Scientist: The target is a PTS EIIA type-1 domain-containing protein from Lactobacillaceae, and the binder is a nanobody, numbered sequentially along its chain.

Target: MFGFKKKSAESELKAPAAGKIIELAETKDPVFSTGAMGQGFGLDPTDGTIYAPISGTVSVVADTKHAIGIQTGDGLEVLLHLGIDTVELKGQFFELDVSKGQKVSASDRLGSMDLEQIKSKGYETTIMTVVTNSADKGIEVVPEPGTIEAGQTAAHLNQS

Starting design: QVQLQESGGGLVQAGGSLRLSCTASGRTSSINAMGWFRQAPGKDREFVAAIYLRLGFTDNAGSVKGRFTISRDNAKNTVYLQMNSLKPEDTAVYYCAASRTYFGSTPESYDYWGQGTQVTVSS

Predicted starting complex, target first:
């Protein structure tokens, strides 16, 4: 009955950086904007310090340091993808402070991206945050568009 | 349905190299990630490396980073594991795996599995 419940802090994604939250469909990467990687949101960052959007265990660390996956205690898989096509930078301009297997809390620092250098190489710095198994879990991600500071609520997770 | 066929296993001396291949057939357009796991006798299956096919990035286990490289050939639906500087501890059955949606470091994240190929590293 009780379970713990709905609309708790665990039912939210926190902003992974300071910037502007946009709808995922408005991002310039069709792998994400079409929903192929699950529901989520985009963020156009104003600062390159990157924080965990949710508490869990780090389950994916891209060798090129531009993507991090977190698995929550209730089995959500949350992927944080830093920039668009930034795998092509081969790890340049990214620093990660976490390793696979490490437990993190929402808003813990994960690392940084050098926004100026990434843009100077011609890449978009938009950050995509998606729940890759949202369909399997029956989760709807409802973003709150607009200007935001890191660690504030960026989106709500609703059971659909 | 997706079928995975591994090849390239065998016996090799410590310090040597071996290249594994895994070819996917069937409904391969549904696959988002492919990777390799290994299982030594008496141990659980452990993650080795994977590649996200749509996003084009790789993730290697720390124990093999710098020695093993995962790569792909999109024209042949084939993923490779180049294993260099092999050690006796690398002896295991190596399994190719594929996932429809998400890639993680646990076997439960993968939907399809090959039969496995034995790699034996002699000292």
């Amino acid at each position: 009955m009780f379970g713990f419940k709905k609309k708790s802090a665990e039912s939210e994604l926190k902003a992974p950086a300071a910037g502007k939250i946009i709808e995922l469909a408005e991002t310039k990467d069709p792998v994400f904007s079409t929903g192929a990687m699950g529901q989520g949101f985009g963020l156009d960052p104003t600062d390159g310090t990157i924080y965990a959007p949710i508490s869990g265990t780090v389950s994916v660390v891209a060798d090129t340091k531009h993507a991090i996956g977190i698995q929550t205690g209730d089995g959500l898989e949350v992927l944080l993808h830093l920039g668009i096509d930034t795998v092509e930078l081969k790890g340049q301009f990214f620093e990660l402070d976490v390793s696979k297997g490490q437990k993190v809390s929402a808003s813990d620092r994960l690392g940084s991206m050098d926004l100026e250098q990434i843009k100077s190489k011609g890449y978009e710095t938009t950050i995509m945050t998606v729940v890759t198994n949202s369909a399997d879990k029956g989760i709807e991600v409802v973003p709150e568009p607009g200007t935001i500071e890191a660690g504030q609520t960026a989106a709500h997770l609703n059971q659909s | 349905q997706v079928q995975l066929q591994e090849s390239g296993g065998g016996l090799v001396q410590a310090g040597g190299s071996l290249r594994l291949s895994c070819t996917a057939s069937g409904r391969t357009s549904s696959i988002n990630a492919m990777g390799w796991f290994r299982q030594a006798p008496g141990k659980d299956r452990e993650f080795v490396a994977a590649i996200y096919l749509r996003l084009g990035f790789t993730d290697n286990a720390g124990s093999v980073k710098g020695r093993f490289t995962i790569s792909r050939d999109n024209a042949k639906n084939t993923v490779y594991l180049q294993m260099n500087s092999l050690k006796p501890e690398d002896t295991a059955v190596y399994y190719c795996a594929a996932s429809r949606t998400y890639f993680g470091s646990t076997p439960e994240s993968y939907d399809y599995w090959g039969q496995g190929t034995q790699v034996t590293v002699s000292s």

How does the nanobody sit?

Colleague: Nothing here is measured in a lab; structures and outcomes alike are computed predictions. In CDR2, binder Tyr52 and Phe57 lie against target Val60, and Leu55 meets target Val31, Phe32, Met37 and His81. Binder Thr58 and framework Asn60 hydrogen-bond to target Asp63, while CDR3's Tyr102 reaches target Glu77 and Thr132. Each variant is compared with the reference, the best design so far.

Scientist: What does arginine 54 to lysine do?

Colleague: It outperforms the start in silico and becomes the reference. In CDR2, arginine grazes target Val31 and Ala36, and lysine only Val31. Binder Arg100 gains a salt bridge with target Asp136, so the benefit may be indirect.

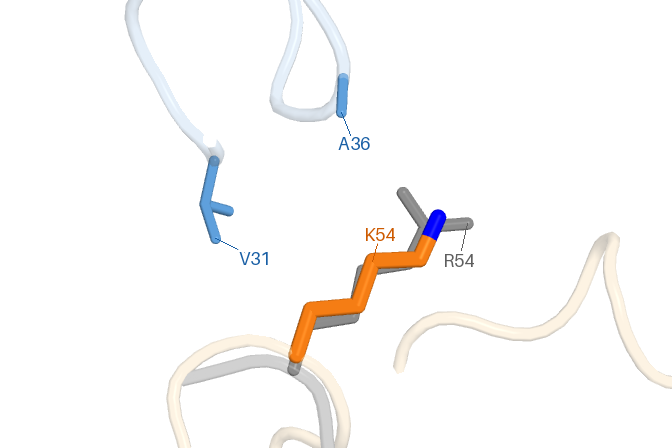
Arginine 54 to lysine near target Val31 and Ala36, with the old side chain gray, the new orange and target residues blue. Here and below, any dashes link polar atoms that lie close in one sampled model; some don't hold up in repeat predictions, and the text doesn't count them.

Scientist: And aspartate 59 to serine?

Colleague: Predicted affinity is far lower. Serine keeps the hydrogen bond to target Val61's backbone and removes a negative charge near target Asp63, but gives up packing against Val61 and a salt bridge with target Lys100. In this reference, those losses seem to outweigh any relief from repulsion.

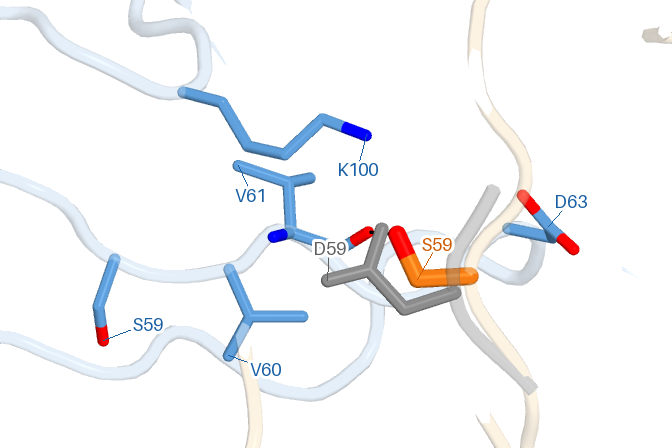
Aspartate 59 to serine, with target Val61, Asp63 and Lys100.

Scientist: In CDR3, what about serine 105 to alanine with serine 109 to glutamine?

Colleague: Predicted affinity is about the same, so the reference stays. Alanine cannot make serine's hydrogen bond to the backbone of target Ser59, and Gln109, like the serine it replaces, only brushes target Gln71 and Glu77. Binder Arg100 loses its salt bridge, while binder Asp59 gains a backbone hydrogen bond to target Asp63, perhaps compensating.

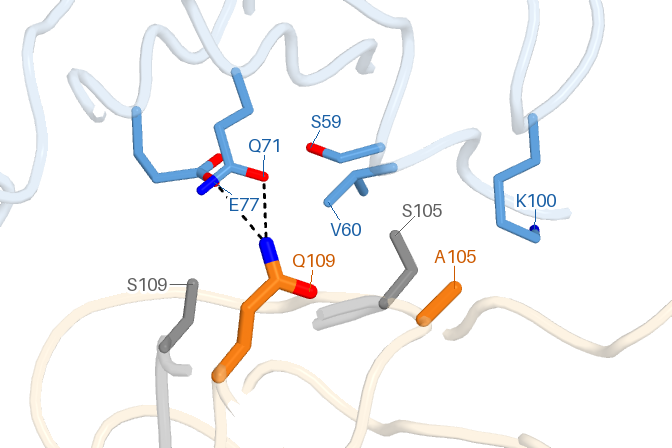
Serine 105 to alanine and serine 109 to glutamine, with target Ser59, Gln71 and Glu77.

Scientist: How does phenylalanine 57 to leucine fare?

Colleague: It is far less likely to bind, by the model, which cannot place it reliably. The ring spans target Val60, Ala62, His66, Ala67 and Val87. Leucine is also hydrophobic, but probably lacks the flat breadth to cover that patch.

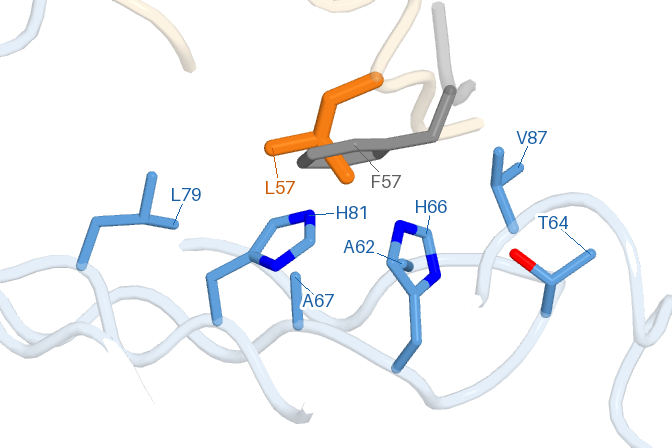
Phenylalanine 57 to leucine, with target Ala62, His66, Ala67 and Val87.

Scientist: And phenylalanine 103 to lysine?

Colleague: That underperforms badly in silico. The CDR3 ring lies across target strands, touching Val60, Gly69, Ile70, Gln71, Glu77, Val78 and Leu79. Lysine keeps only Glu77, forming a salt bridge that apparently cannot replace the hydrophobic cover.

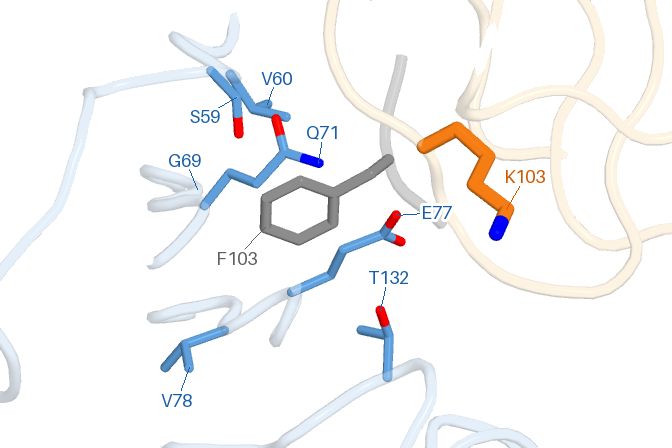
Phenylalanine 103 to lysine, with target Val60, Gly69, Gln71 and Glu77.

Scientist: Suppose we combine glycine 56 to serine, threonine 58 to alanine, tyrosine 102 to serine and phenylalanine 103 to glutamine.

Colleague: Predicted affinity falls steeply, and no dependable pose emerges. In the reference, Gly56 skims target Val87, Thr58 bonds to target Asp63, and Tyr102 rests on target Thr132. Removing a hydroxyl from position 58 and two rings from CDR3 could each hurt, but their shares cannot be separated.

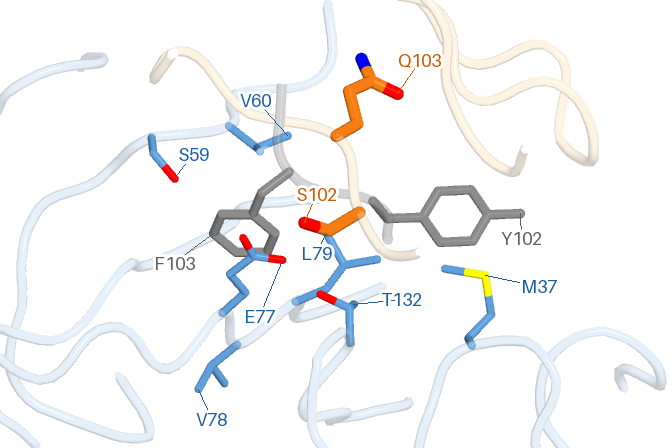
Phenylalanine 103 to glutamine and tyrosine 102 to serine, laid onto the earlier pose near target Val60, Leu79 and Thr132.

Scientist: What about leucine 55 to phenylalanine, phenylalanine 57 to tryptophan, aspartate 59 to tyrosine and phenylalanine 103 to tryptophan?

Colleague: By the model, binding is much less likely, and the placement is uncertain. All four positions already touch the target, and all grow. Crowding is plausible, as is the cost of removing the charge that pairs with target Lys100.

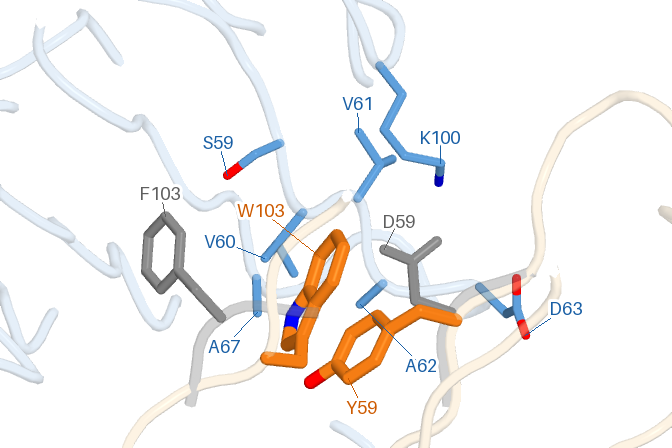
Phenylalanine 103 to tryptophan and aspartate 59 to tyrosine, laid onto the earlier pose near target Val60, Val61 and Lys100.

Scientist: And aspartate 59 to serine with phenylalanine 103 to leucine?

Colleague: The pair underperforms heavily in silico, with no trustworthy pose. It removes the partner of target Lys100 and shrinks the side chain over target Val60 and Leu79. The serine alone is already costly here, so leucine's part is unclear.

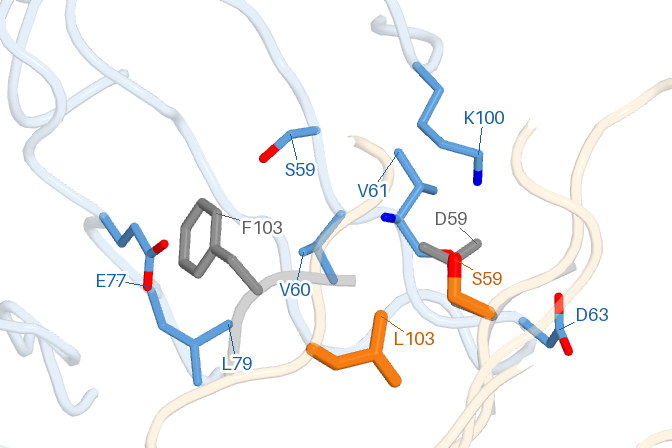
Phenylalanine 103 to leucine and aspartate 59 to serine, laid onto the earlier pose near target Val60, Leu79 and Lys100.

Scientist: What if phenylalanine 103 to leucine comes with glycine 104 to alanine?

Colleague: It roughly ties in silico, and the reference stands. Leu103 covers less than the ring, touching target Leu79 and Thr132, and Ala104 loses glycine's faint contact with target Val60. Binder Leu55 trades target Val31 for Leu79, and Tyr102 gains a hydrogen bond to target Ala36's backbone. Position 103 seems able to manage without a ring.

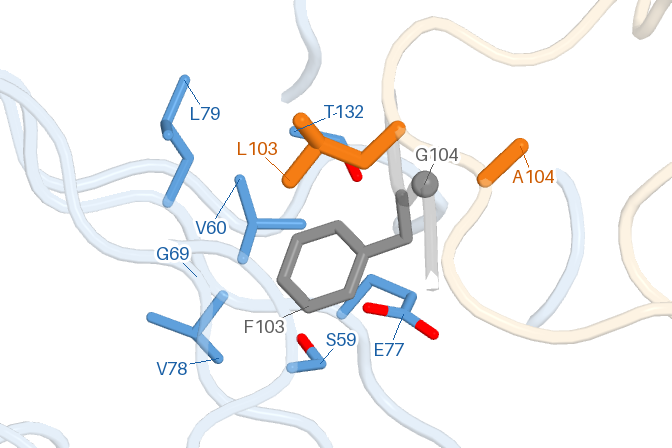
Phenylalanine 103 to leucine and glycine 104 to alanine, with target Val60, Leu79 and Thr132.

Scientist: How about threonine 101 to arginine with tyrosine 102 to leucine?

Colleague: Predicted affinity is lower. Threonine hydrogen-bonds to target Glu77 and touches Asn133; arginine forms a salt bridge with Glu77. Leu102 keeps target Thr132 and adds Met37. However, binder Leu55 leaves target Val31 and Phe32 for Leu79, and binder Phe57 leaves Val87. These contacts don't clearly explain the drop.

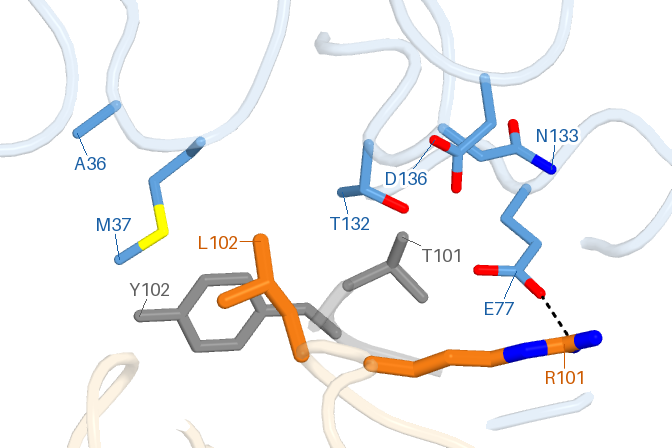
Tyrosine 102 to leucine and threonine 101 to arginine, with target Met37, Glu77 and Thr132.

Scientist: And threonine 101 to arginine with serine 105 to alanine?

Colleague: This variant is much less likely to bind, by the model. Arg101 pairs with target Asp136 rather than Glu77, and Ala105 loses the hydrogen bond to target Ser59. Binder Tyr52 also comes off target Val60, and binder Asp59 loses its bond to Val61, suggesting that the CDR3 changes disturb CDR2's seating.

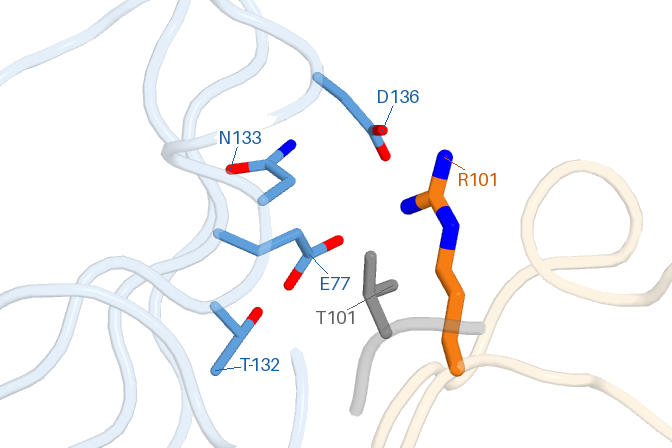
Threonine 101 to arginine, with target Glu77, Asn133 and Asp136.

Scientist: What follows from phenylalanine 57 to alanine plus aspartate 59 to lysine?

Colleague: Far lower predicted affinity, and no settled pose. Alanine removes the ring over target Ala62 and His66, while lysine puts a positive charge where aspartate pairs with target Lys100. Either could be responsible.

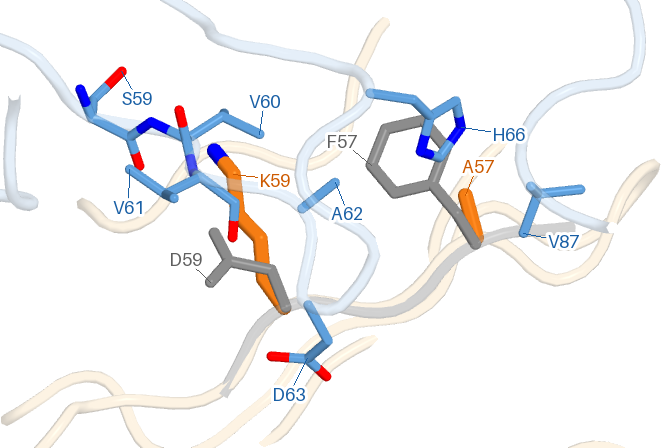
Phenylalanine 57 to alanine and aspartate 59 to lysine, laid onto the earlier pose near target Val61, Ala62 and His66.

Scientist: Take tyrosine 52 to aspartate, arginine 100 to serine, tyrosine 102 to phenylalanine and serine 109 to threonine.

Colleague: Together they underperform by a wide margin in silico, leaving the pose unresolved. The changes at 102 and 109 are conservative, but Asp52 replaces a ring against hydrophobic target Val60 with a charge, and Ser100 cannot form a salt bridge with target Asp136. None is isolated as the cause.

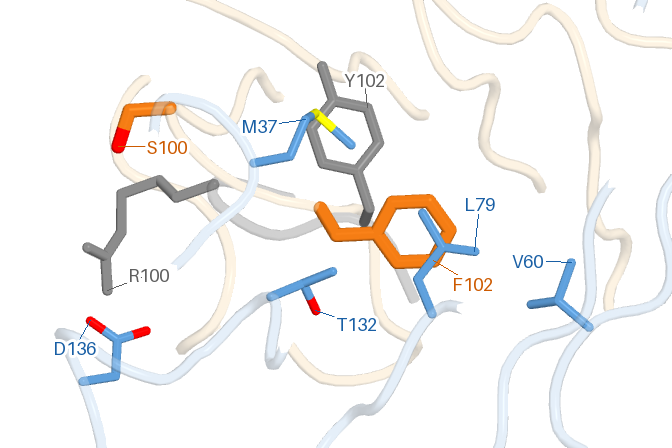
Tyrosine 102 to phenylalanine and arginine 100 to serine, with target Thr132 and Asp136.

Scientist: And lysine 54 to valine, phenylalanine 103 to tyrosine, glycine 104 to phenylalanine and threonine 106 to leucine?

Colleague: Predicted affinity is much lower. Binder Val54, Phe104 and Leu106 make firmer contact than their predecessors, against target Val31, Glu77 and Gln71 respectively. Yet Tyr103 retains only target Val60 and Glu77, and binder Arg100 loses its salt bridge. The added bulk may push CDR3 off target Leu79.

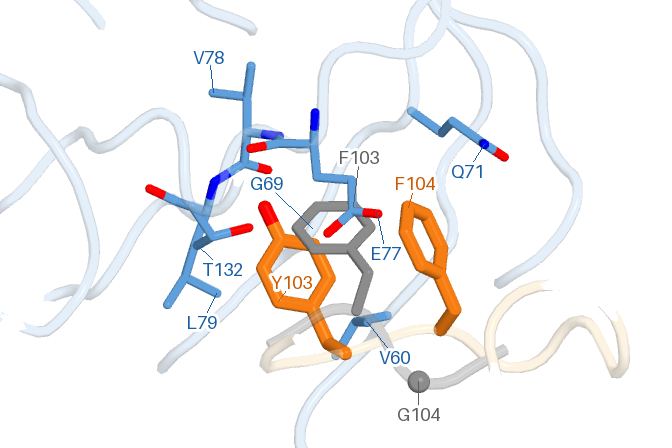
Phenylalanine 103 to tyrosine and glycine 104 to phenylalanine, with target Val60, Glu77 and Leu79.

Scientist: What about threonine 101 to arginine, tyrosine 102 to leucine, phenylalanine 103 to leucine and serine 105 to alanine?

Colleague: This variant outperforms the reference in silico and replaces it. Leu102 and binder Lys54 both pick up target Met37, Leu103 covers target Val60, Leu79 and Thr132, and Ala105 nestles against target Ser59 in place of a hydrogen bond. Arg101 only grazes target Glu77, and binder Arg100's salt bridge goes. Since these changes tie or lose in the earlier pairs, the gain probably reflects how they fit together.

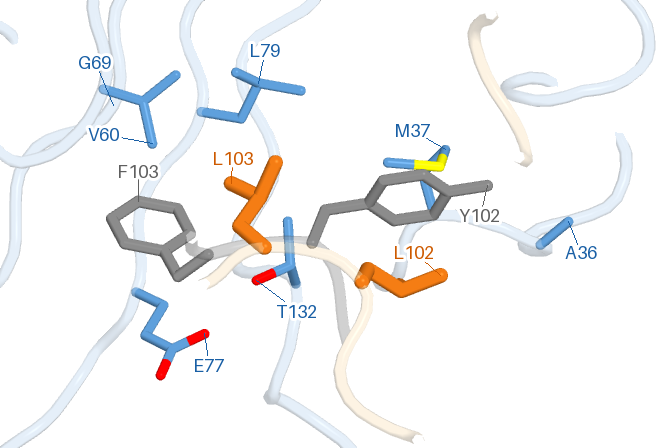
Phenylalanine 103 to leucine and tyrosine 102 to leucine, with target Met37, Val60, Leu79 and Thr132.

Scientist: On that reference, what does aspartate 59 to serine with serine 109 to glutamine do?

Colleague: Binding is more likely, by the model, and both changes carry forward. Binder Ser59 again keeps the bond to target Val61's backbone, giving up the Lys100 salt bridge and the like charge near Asp63. Now Gln109 hydrogen-bonds to target Gln71, where serine has no lasting contact, and binder Ala105's backbone bonds to target Lys100. Those new bonds may offset a loss that is costly with the earlier CDR3.

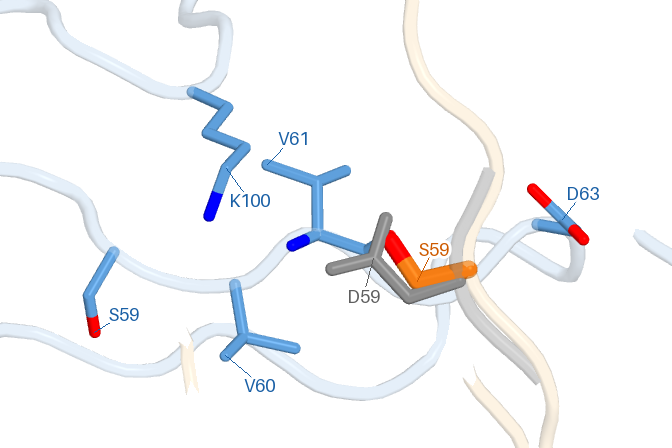
Aspartate 59 to serine, with target Val61, Asp63 and Lys100.

Scientist: And leucine 55 to proline?

Colleague: Predicted affinity drops sharply, and the model finds no convincing pose. Leu55 now lies against target Met37 and Leu79. Proline has less reach and restricts the backbone, so it may both lose that packing and distort CDR2.

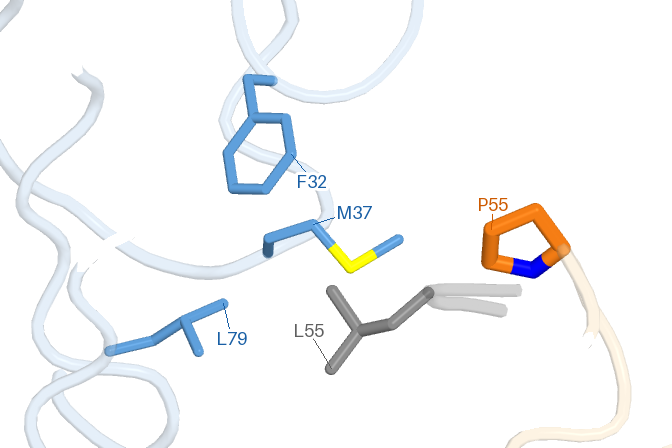
Leucine 55 to proline, laid onto the earlier pose near target Phe32, Met37 and Leu79.

Scientist: Which design is best overall?

Colleague: The one carrying Lys54, Ser59, Arg101, Leu102, Leu103, Ala105 and Gln109. It far outperforms the start in silico, with a confidently predicted interface.

Final design: QVQLQESGGGLVQAGGSLRLSCTASGRTSSINAMGWFRQAPGKDREFVAAIYLKLGFTSNAGSVKGRFTISRDNAKNTVYLQMNSLKPEDTAVYYCAASRRLLGATPEQYDYWGQGTQVTVSS

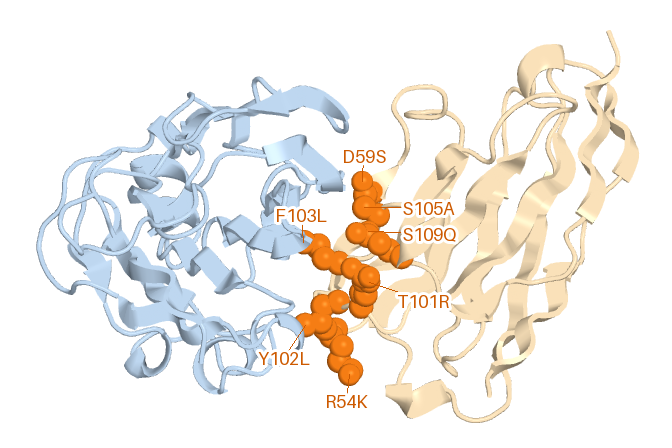
The whole final complex, with the target pale blue, the binder pale orange and side chains that differ from the start as orange spheres.

Scientist: So what does this target want from a binder?

Colleague: The predictions favor hydrophobic cover over target Met37, Val60 and Leu79, supplied by binder Tyr52 and leucines at 55, 102 and 103, with Phe57's ring extending across target Ala62, His66 and Ala67. Polar contacts surround it: binder Thr58 and Asn60 with target Asp63, Ser59 with Val61's backbone, Arg101 with Glu77, Ala105's backbone with Lys100, and Gln109 with Gln71. Serine at 59 is favored only alongside the reshaped CDR3, and arginine at 101 only with leucines at both 102 and 103, so judge changes in context. The predictions argue against proline at 55, a smaller side chain at 57, lysine at 103, and enlarging several contact residues at once.